A helical minibinder against a Porphyromonas endonuclease

A tryptophan in a loop, closely followed by a proline and a phenylalanine, is the landmark of this site on a DNA/RNA non-specific endonuclease from Porphyromonas. The binder is a helical protein of 65 residues. Nothing here is measured: every structure and outcome is a computed prediction.

Target sequence: MKQSSKLILGCITALLLGSGLWGCQSRQKPQPPYIPDGTGDASLLECPKVRGREGDFFITHRVNNGTRVNYSLEYDIKLHHALWVCFSFDNYTKQTNVKRTNAWAWDPFIPAQYEVNKSSFEGYDRGHLVASHDRVFSEEANRQTFYYSNMSPQKAAFNQVAWRQLEEVVQKWARNEALTDKMYIAKGGTLTPEGIYPSLSGGKIAVPRNYWMAILVEKGGEWRALGFWISHESSKQLKGGLAPLACSIDELESKTDFDFFPNLEDNIEQKVEAIDPKDCSDLWPGL

Starting binder: MIEFKNEDEEEHYYMAKNYLEYIKLYLNIGKVEPWLLKQWLEVLSMSFEEIDEKKIEKLIKEVLG

Computed backbone of the complex, before any changes:
């Protein structure tokens, strides 16, 4: 018997011996989490309208035995790329408790036949969509940002300079209690035939020409939102702020054909999504 | 801090850890799709072939107790 088969049998035996104890105590303790099955939760405020086509996997990744949402994605197995990722910052998820884990791994809720490897990114960085520093409230949460389903092939200068600048400004807003009680974010790259680079022979993962973010903030019962749109050809830090990249959510919806924040109250949604963020730049330091 | 032979061993270690944690959790709640459990066991087996045996033993103890 192979060594790995003996170890797997040992793991199964230990799991079976332990599972009976959970059943015996469920009445007397805080209820165990019901679901860590990866089922997507379309009711989340950050979640764009789900496309739901054949070949999509809609996943909500959870931590703390399934009791807390980490982030969600809709993954296209033909393009080997997420259509979008989405997540939120709140009093817990904004915390900075751990360092970057570098826990590169497959996504357990995507069938292995559709997974990609480090070599599939030849010539590009494994660029996070949900950034490592977006999820540093726990080690488990940070490890999940290193799933290959969360990666986009990114030119090094874009990933390390232009995209990073955008990520850092948004993260600073999210963690500034004077600006933000809660923040809801969706991110992605363009994946239409026109929105990706032409693949040379053997290309596996779609390479977006543009990247975007949709951001909704709540502070003291007041709501505001903005979009970002950035070319993948961007290689340098923008001096003088991010205003050239900013747009209304309505404009971003027109560019991406996604419906952002569909679960927001209709009157609030229509108002905040039409506003050009340049008309209220003092609410967005660093624009 | 675990010292890995190379990046491939490190990736398989975290793959094994993640899949083992989900196997444990799903069996405890009694809700597992058979195809998902089969896939996780196959990936776990594959990853264990790429990881030093002492690291596997440590991983099993860490996750399963």
């Amino acid at each position: 018997m192979k060594q790995s088969s003996k170890l797997i049998l040992g793991c199964i035996t230990a799991l079976l011996l332990g599972s009976g104890l959970w059943g015996c105590q469920s009445r007397q303790k805080p209820q165990p989490p019901y679901i860590p099955d990866g089922t997507g939760d379309a009711s989340l405020l950050e979640c764009p309208k789900v496309r739901g086509r054949e070949g999509d996997f809609f996943i909500t990744h959870r931590v703390n035995n399934g009791t807390r949402v980490n982030y969600s994605l809709e993954y296209d197995i033909k393009l080997h790329h997420a259509l979008w990722v989405c997540f939120s910052f709140d009093n817990y998820t904004k915390q900075t408790n751990v360092k970057r884990t570098n826990a590169w791994a497959w996504d357990p809720f995507i069938p292995a036949q559709y997974e990609v490897n480090k070599s599939s990114f030849e010539g590009y960085d494994r660029g996070h969509l949900v950034a490592s520093h977006d999820r540093v409230f726990s080690e488990e949460a940070n490890r999940q940002t290193f799933y290959y389903s969360n990666m986009s092939p990114q030119k090094a200068a874009f990933n390390q300079v232009a995209w990073r600048q955008l990520e850092e400004v948004v993260q600073k807003w999210a963690r500034n209690e004077a600006l933000t009680d809660k923040m809801y974010i969706a991110k992605g790259g363009t994946l239409t035939p026109e929105g990706i680079y032409p693949s040379l022979s053997g290309g596996k993962i779609a390479v977006p020409r543009n990247y975007w973010m949709a951001i909704l903030v709540e502070k003291g019962g007041e709501w505001r939102a903005l979009g970002f749109w950035i070319s993948h050809e961007s290689s340098k830090q923008l001096k003088g702020g991010l205003a050239p990249l900013a747009c209304s959510i309505d404009e971003l919806e027109s560019k991406t054909d996604f419906d952002f924040f569909p679960n927001l109250e209709d009157n609030i949604e229509q108002k905040v999504e039409a506003i050009d963020p340049k008309d209220c730049s003092d609410l967005w330091p660093g624009l | 801090m675990i010292e890995f032979k190379n990046e491939d061993e490190e990736e398989h270690y975290y793959m094994a850890k993640n899949y083992l944690e989900y196997i444990k959790l799903y069996l405890n709640i009694g809700k597992v799709e058979p195809w998902l459990l089969k896939q996780w066991l196959e990936v776990l087996s594959m990853s264990f072939e790429e990881i030093d045996e002492k690291k596997i033993e440590k991983l099993i103890k860490e996750v399963l107790g």

In the starting model, the binder's first and second helices meet the target loop that carries Trp106, Pro108 and Phe109. The first helix also reaches the target's basic Lys118, Arg126 and Arg143, while other binder residues lie against a hydrophobic stretch near the target's N-terminus. Each variant is made from the running best and compared with it.

1. The variant with E11Q and M15F is far inferior by the score to the starting design. Binder Glu11, in the first helix, forms a salt bridge with target Arg126, hydrogen-bonds to Tyr148 and lies against Trp104; binder Met15 rests on target Trp106. Glutamine removes the charge and phenylalanine adds rigid bulk, and the complex can no longer be modelled with confidence. The pair does not reveal how much each substitution costs, and neither is kept.

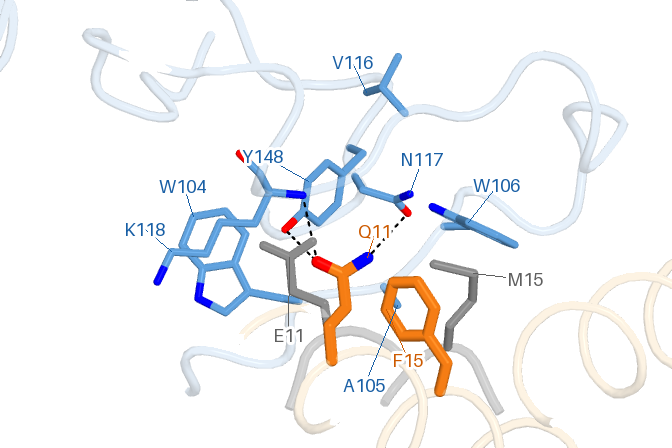
E11Q and M15F near target Trp104, Trp106 and Tyr148, with old side chains gray, new ones orange and target residues blue. Throughout, dashed lines are the polar contacts of just the one model drawn; the discussion ignores those that don't recur across predictions.

2. L44I, in the second helix, is inferior by the score and is dropped. Either side chain only grazes target Ile8. Elsewhere, binder Tyr26 loses its hydrogen bond to the backbone of target Pro36, and binder Phe48 leaves target Leu7. Isoleucine branches close to the backbone and may sit less easily in the helix, though the local contacts offer no explanation.

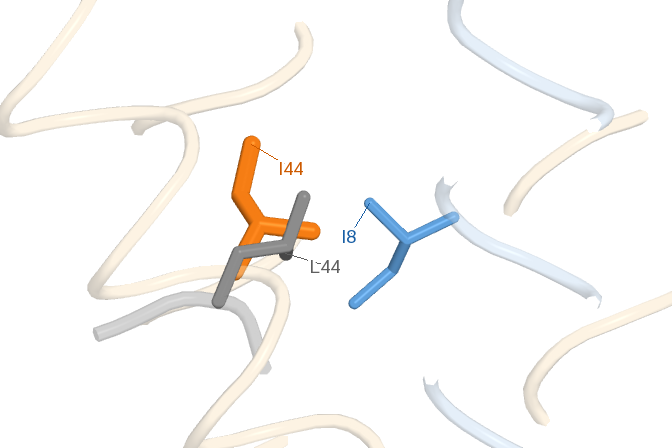
L44I beside target Ile8.

3. With Y14L, the design is inferior by the score, so tyrosine stays. Binder Tyr14, in the first helix, lies against target Ala103 and Arg143, whereas leucine keeps only the alanine. An aromatic ring is a good partner for an arginine side chain, but the lost contact need not be the cause.

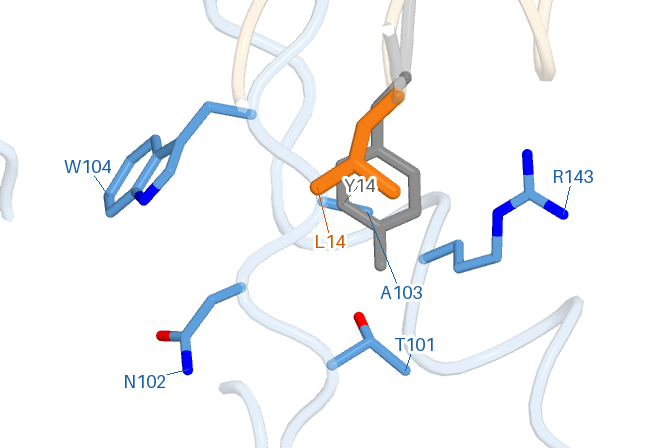
Y14L with target Ala103, Trp104 and Arg143.

4. Y14V is superior by the score and becomes the running best. Valine also touches only target Ala103, and binder Glu21 loses its salt bridge with target Arg143 as well. Since leucine and valine give up the same packing with opposite results, that loss cannot alone decide the outcome. The smaller valine may fit better beside the alanine, but the contacts do not account for the gain.

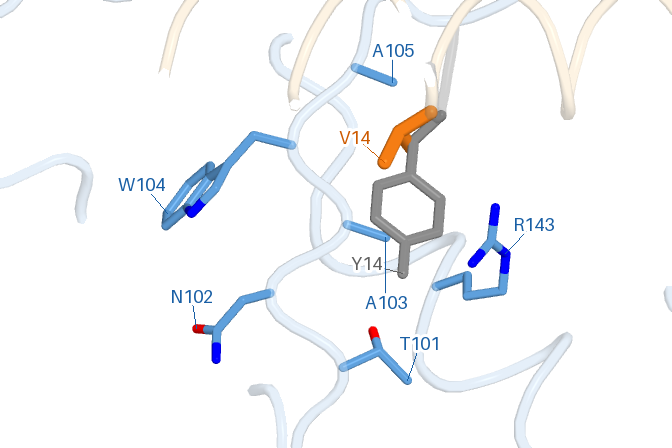
Y14V with target Ala103, Ala105 and Arg143.

5. Adding M15Q gives a variant that is superior by the score, and it is carried forward. In the running best, binder Met15 lies against target Ala105 and Trp106. Glutamine keeps the tryptophan contact and adds a hydrogen bond to that residue's backbone, although the Ala105 contact goes and binder Phe48 leaves target Ser4. The likely advantage is an amide that satisfies the loop's backbone, on a side chain of about methionine's length.

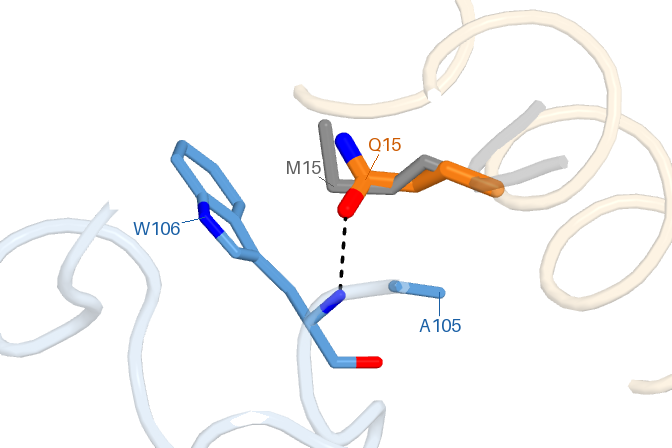
M15Q beside target Ala105 and Trp106.

6. W40F proves far inferior by the score and is discarded. From the second helix, binder Trp40 covers target Pro108 and Phe109 and hydrogen-bonds to the Pro108 backbone. Phenylalanine, smaller and without the indole NH, retains only the packing against the proline. An aromatic ring alone appears insufficient here, though the loss of size and the loss of the donor cannot be separated.

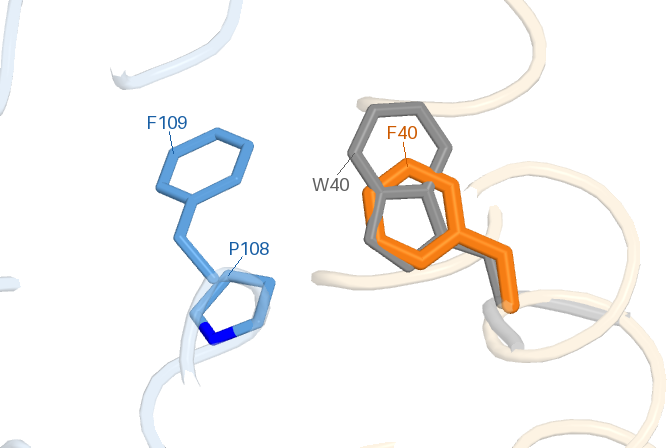
W40F with target Pro108 and Phe109.

7. Together, Y19I and V43Y are far inferior by the score, and neither is retained. In the first helix, isoleucine still meets target Pro108 but lacks Tyr19's hydrogen bond to the Asp107 backbone. In the second, Tyr43 keeps valine's contact with target Trp106, reaches Pro111 and Ala112, and hydrogen-bonds to the backbone of Ile110 and Ala112. Binder Gln39 loses its bonds to those same residues, and binder Asn18 its bond to target Arg143. Despite some added packing nearby, the new tyrosine may mostly displace an existing partner; either substitution could be responsible for the decline.

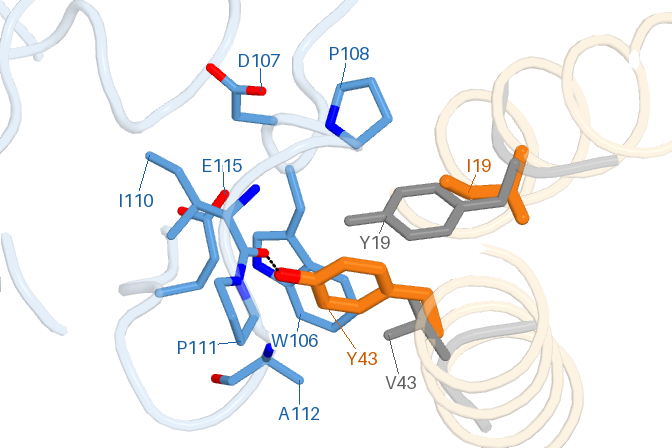
V43Y and Y19I along the target segment from Trp106 to Ala112.

8. I29M leaves the design about level by the score, and the running best keeps isoleucine. This residue of the binder's first helix trades contact with target Pro36 for contact with the neighbouring Ile35. One hydrophobic pairing replaces another, apparently to little effect.

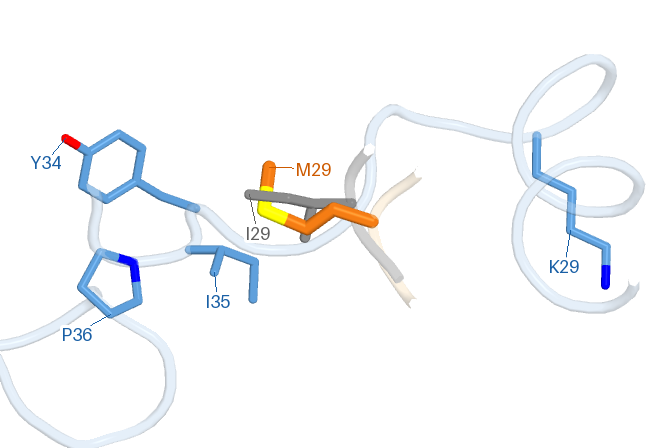
I29M near target Ile35 and Pro36.

9. A variant combining E21V and L36A is far inferior by the score and is set aside. In the model of the running best, binder Glu21 again forms a salt bridge with target Arg143, and binder Leu36, in the second helix, rests on target Phe109. Valine cannot pair with a charge, and alanine offers the ring little surface. No reliable binding arrangement is predicted, and the cost cannot be assigned to either substitution.

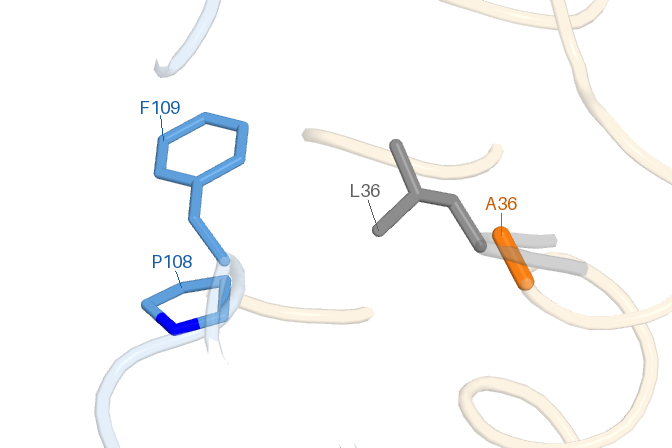
L36A near target Pro108 and Phe109.

10. By the score, E11K is far inferior, and glutamate remains. The substitution puts a positive charge where binder Glu11 pairs with target Arg126 and hydrogen-bonds to Tyr148. The binder's placement becomes uncertain, plausibly because attraction to the arginine turns into repulsion. The result also suggests that the lost charge contributes to the outcome of variant 1.

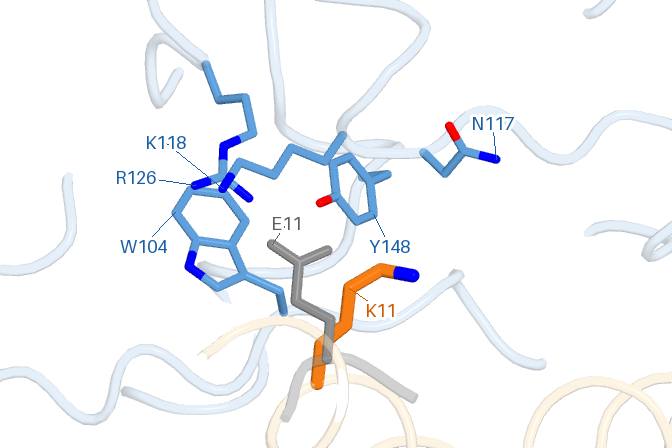
E11K among target Trp104, Lys118, Arg126 and Tyr148.

11. Y19Q is far inferior by the score and goes no further. Binder Tyr19 lies on target Pro108 and hydrogen-bonds to the Asp107 backbone; glutamine scarcely reaches the proline and makes no such bond. Isoleucine in variant 7 also lacks the bond while keeping the packing. Tyrosine probably suits this position because its ring covers the proline and holds a hydroxyl at the right distance.

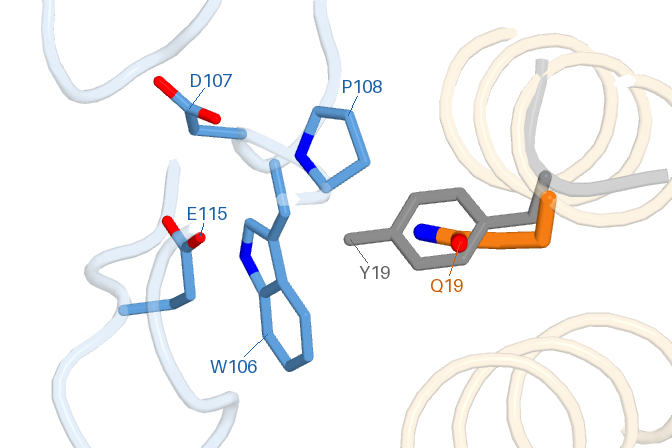
Y19Q near target Trp106, Asp107 and Pro108.

12. The conservative substitution E11D is inferior by the score and is not adopted. Aspartate keeps the charge but is shorter by a methylene group. It makes neither the salt bridge with target Arg126 nor the hydrogen bond to Tyr148, and only brushes Trp104; binder Glu7 also stops packing against target Lys118. The penalty is milder than with lysine, which suggests that both charge and reach matter.

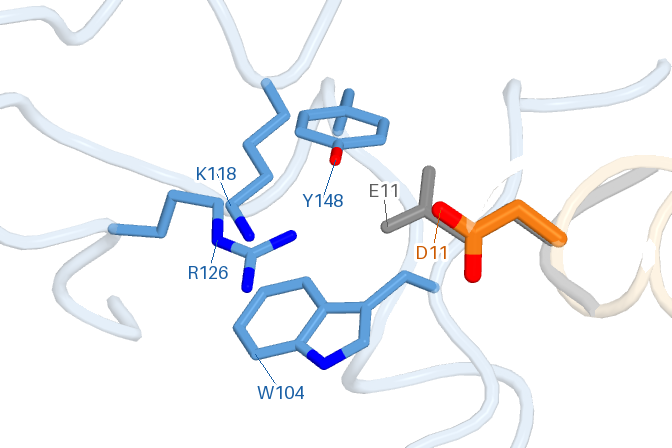
E11D with target Trp104, Arg126 and Tyr148.

13. N18M yields a design inferior by the score, so asparagine is retained. Binder Asn18, in the first helix, hydrogen-bonds to target Arg143, whereas methionine settles against target Pro108 and Tyr147. Binder Gln15 gains contact with target Ala105, and binder Glu7 loses its packing against target Lys118. The new hydrophobic contacts seem not to repay the loss of a polar partner for the arginine.

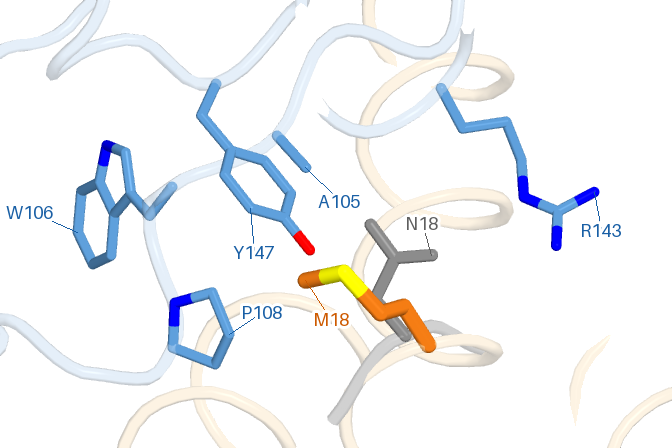
N18M with target Pro108, Arg143 and Tyr147.

14. Y22K with N28D is inferior by the score, and both are dropped. Binder Tyr22 lies against target Pro108 and Phe109; lysine keeps the proline, leaves the phenylalanine and forms a salt bridge with target Asp37. Farther along the first helix, Asn28 hardly meets target Ser19, while Asp28 makes a backbone hydrogen bond with target Arg27. Binder Asn18 and Gln39 lose hydrogen bonds to target Arg143 and the Ile110 backbone, respectively. These losses may outweigh the new polar contacts, but neither substitution is isolated.

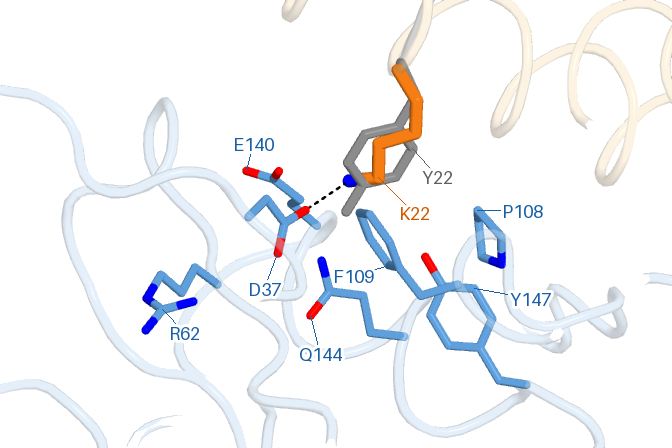
Y22K near target Asp37, Pro108 and Phe109.

15. The pairing of V14Y and Y22E is superior by the score and takes over as the running best. The restored binder Tyr14 meets target Arg143 as well as Ala103, and binder Glu22 keeps contact with both target Pro108 and Phe109. The binder shifts on the target: its Glu11 gains packing against Tyr148, its Gln15 against Ala105, and its Lys17 forms a salt bridge with Glu139. Binder Glu49 and Ile60 let go of target Ser4 and Cys11. The gain may come from this reseating, and belongs to the pair. Given variant 4, it does not show that tyrosine is in itself preferable to valine.

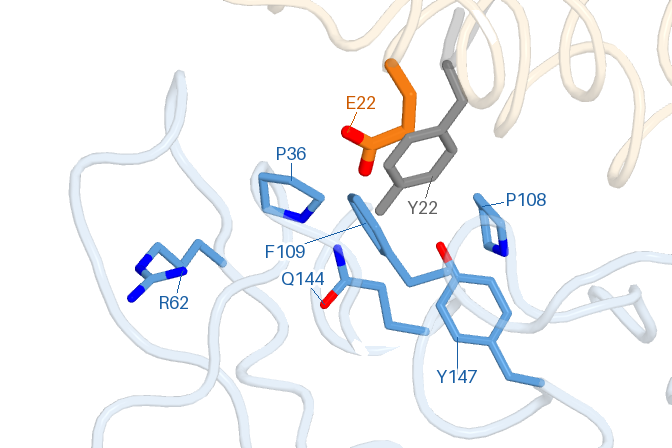
Y22E near target Pro108, Phe109 and Tyr147.

16. I51W, in a binder loop, is inferior by the score and is not kept. Neither side chain has a lasting contact with the target, yet binder Gln15 loses its packing against target Ala105, Lys17 its packing against Arg143, and Tyr19 its hydrogen bond to the Asp107 backbone. The bulky ring may disturb the binder's own fold, so any effect on the interface is presumably indirect.

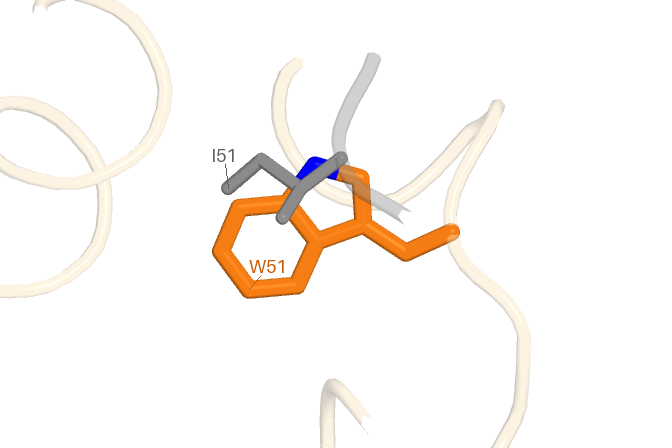
I51W, with no target residue close enough to be drawn.

The best design overall is variant 15, which is far superior by the score to the start and has a confidently predicted interface. With position 14 back at tyrosine, it differs from the start only by M15Q and Y22E.

Final binder: MIEFKNEDEEEHYYQAKNYLEEIKLYLNIGKVEPWLLKQWLEVLSMSFEEIDEKKIEKLIKEVLG

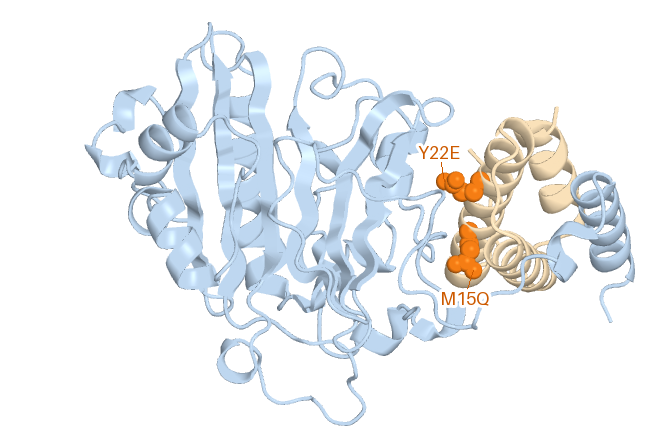
The final complex, with the target pale blue, the binder pale orange and the side chains that differ from the start as orange spheres.

The predictions favor a binder that both covers the target loop from Trp106 to Ala112 and hydrogen-bonds to its backbone. Binder Gln15, Tyr19 and Trp40 each do both, bonding to target Trp106, Asp107 and Pro108, respectively. Binder Gln39 bonds to the backbone of target Ile110 and Ala112, while binder Leu36 lies against target Phe109, and binder Val43 and Met46 against target Trp106. Position 22 can touch this loop without an aromatic ring, and position 14 appears to depend on its context.

Toward the target's basic residues, the predictions favor a full-length glutamate at binder position 11, reaching Arg126 and Tyr148, and a hydrogen-bonding asparagine at 18, facing Arg143. Binder Glu7 and Glu21 add salt bridges, though neither is tested alone. The changes to avoid are shortening or reversing the charge at 11, replacing the large hydrogen-bonding rings at 19 and 40, exchanging the amide at 18 for hydrophobic packing, and, away from the interface, isoleucine at 44 or tryptophan at 51. On this surface, the models tend to reward side chains that keep a polar bond and close packing together.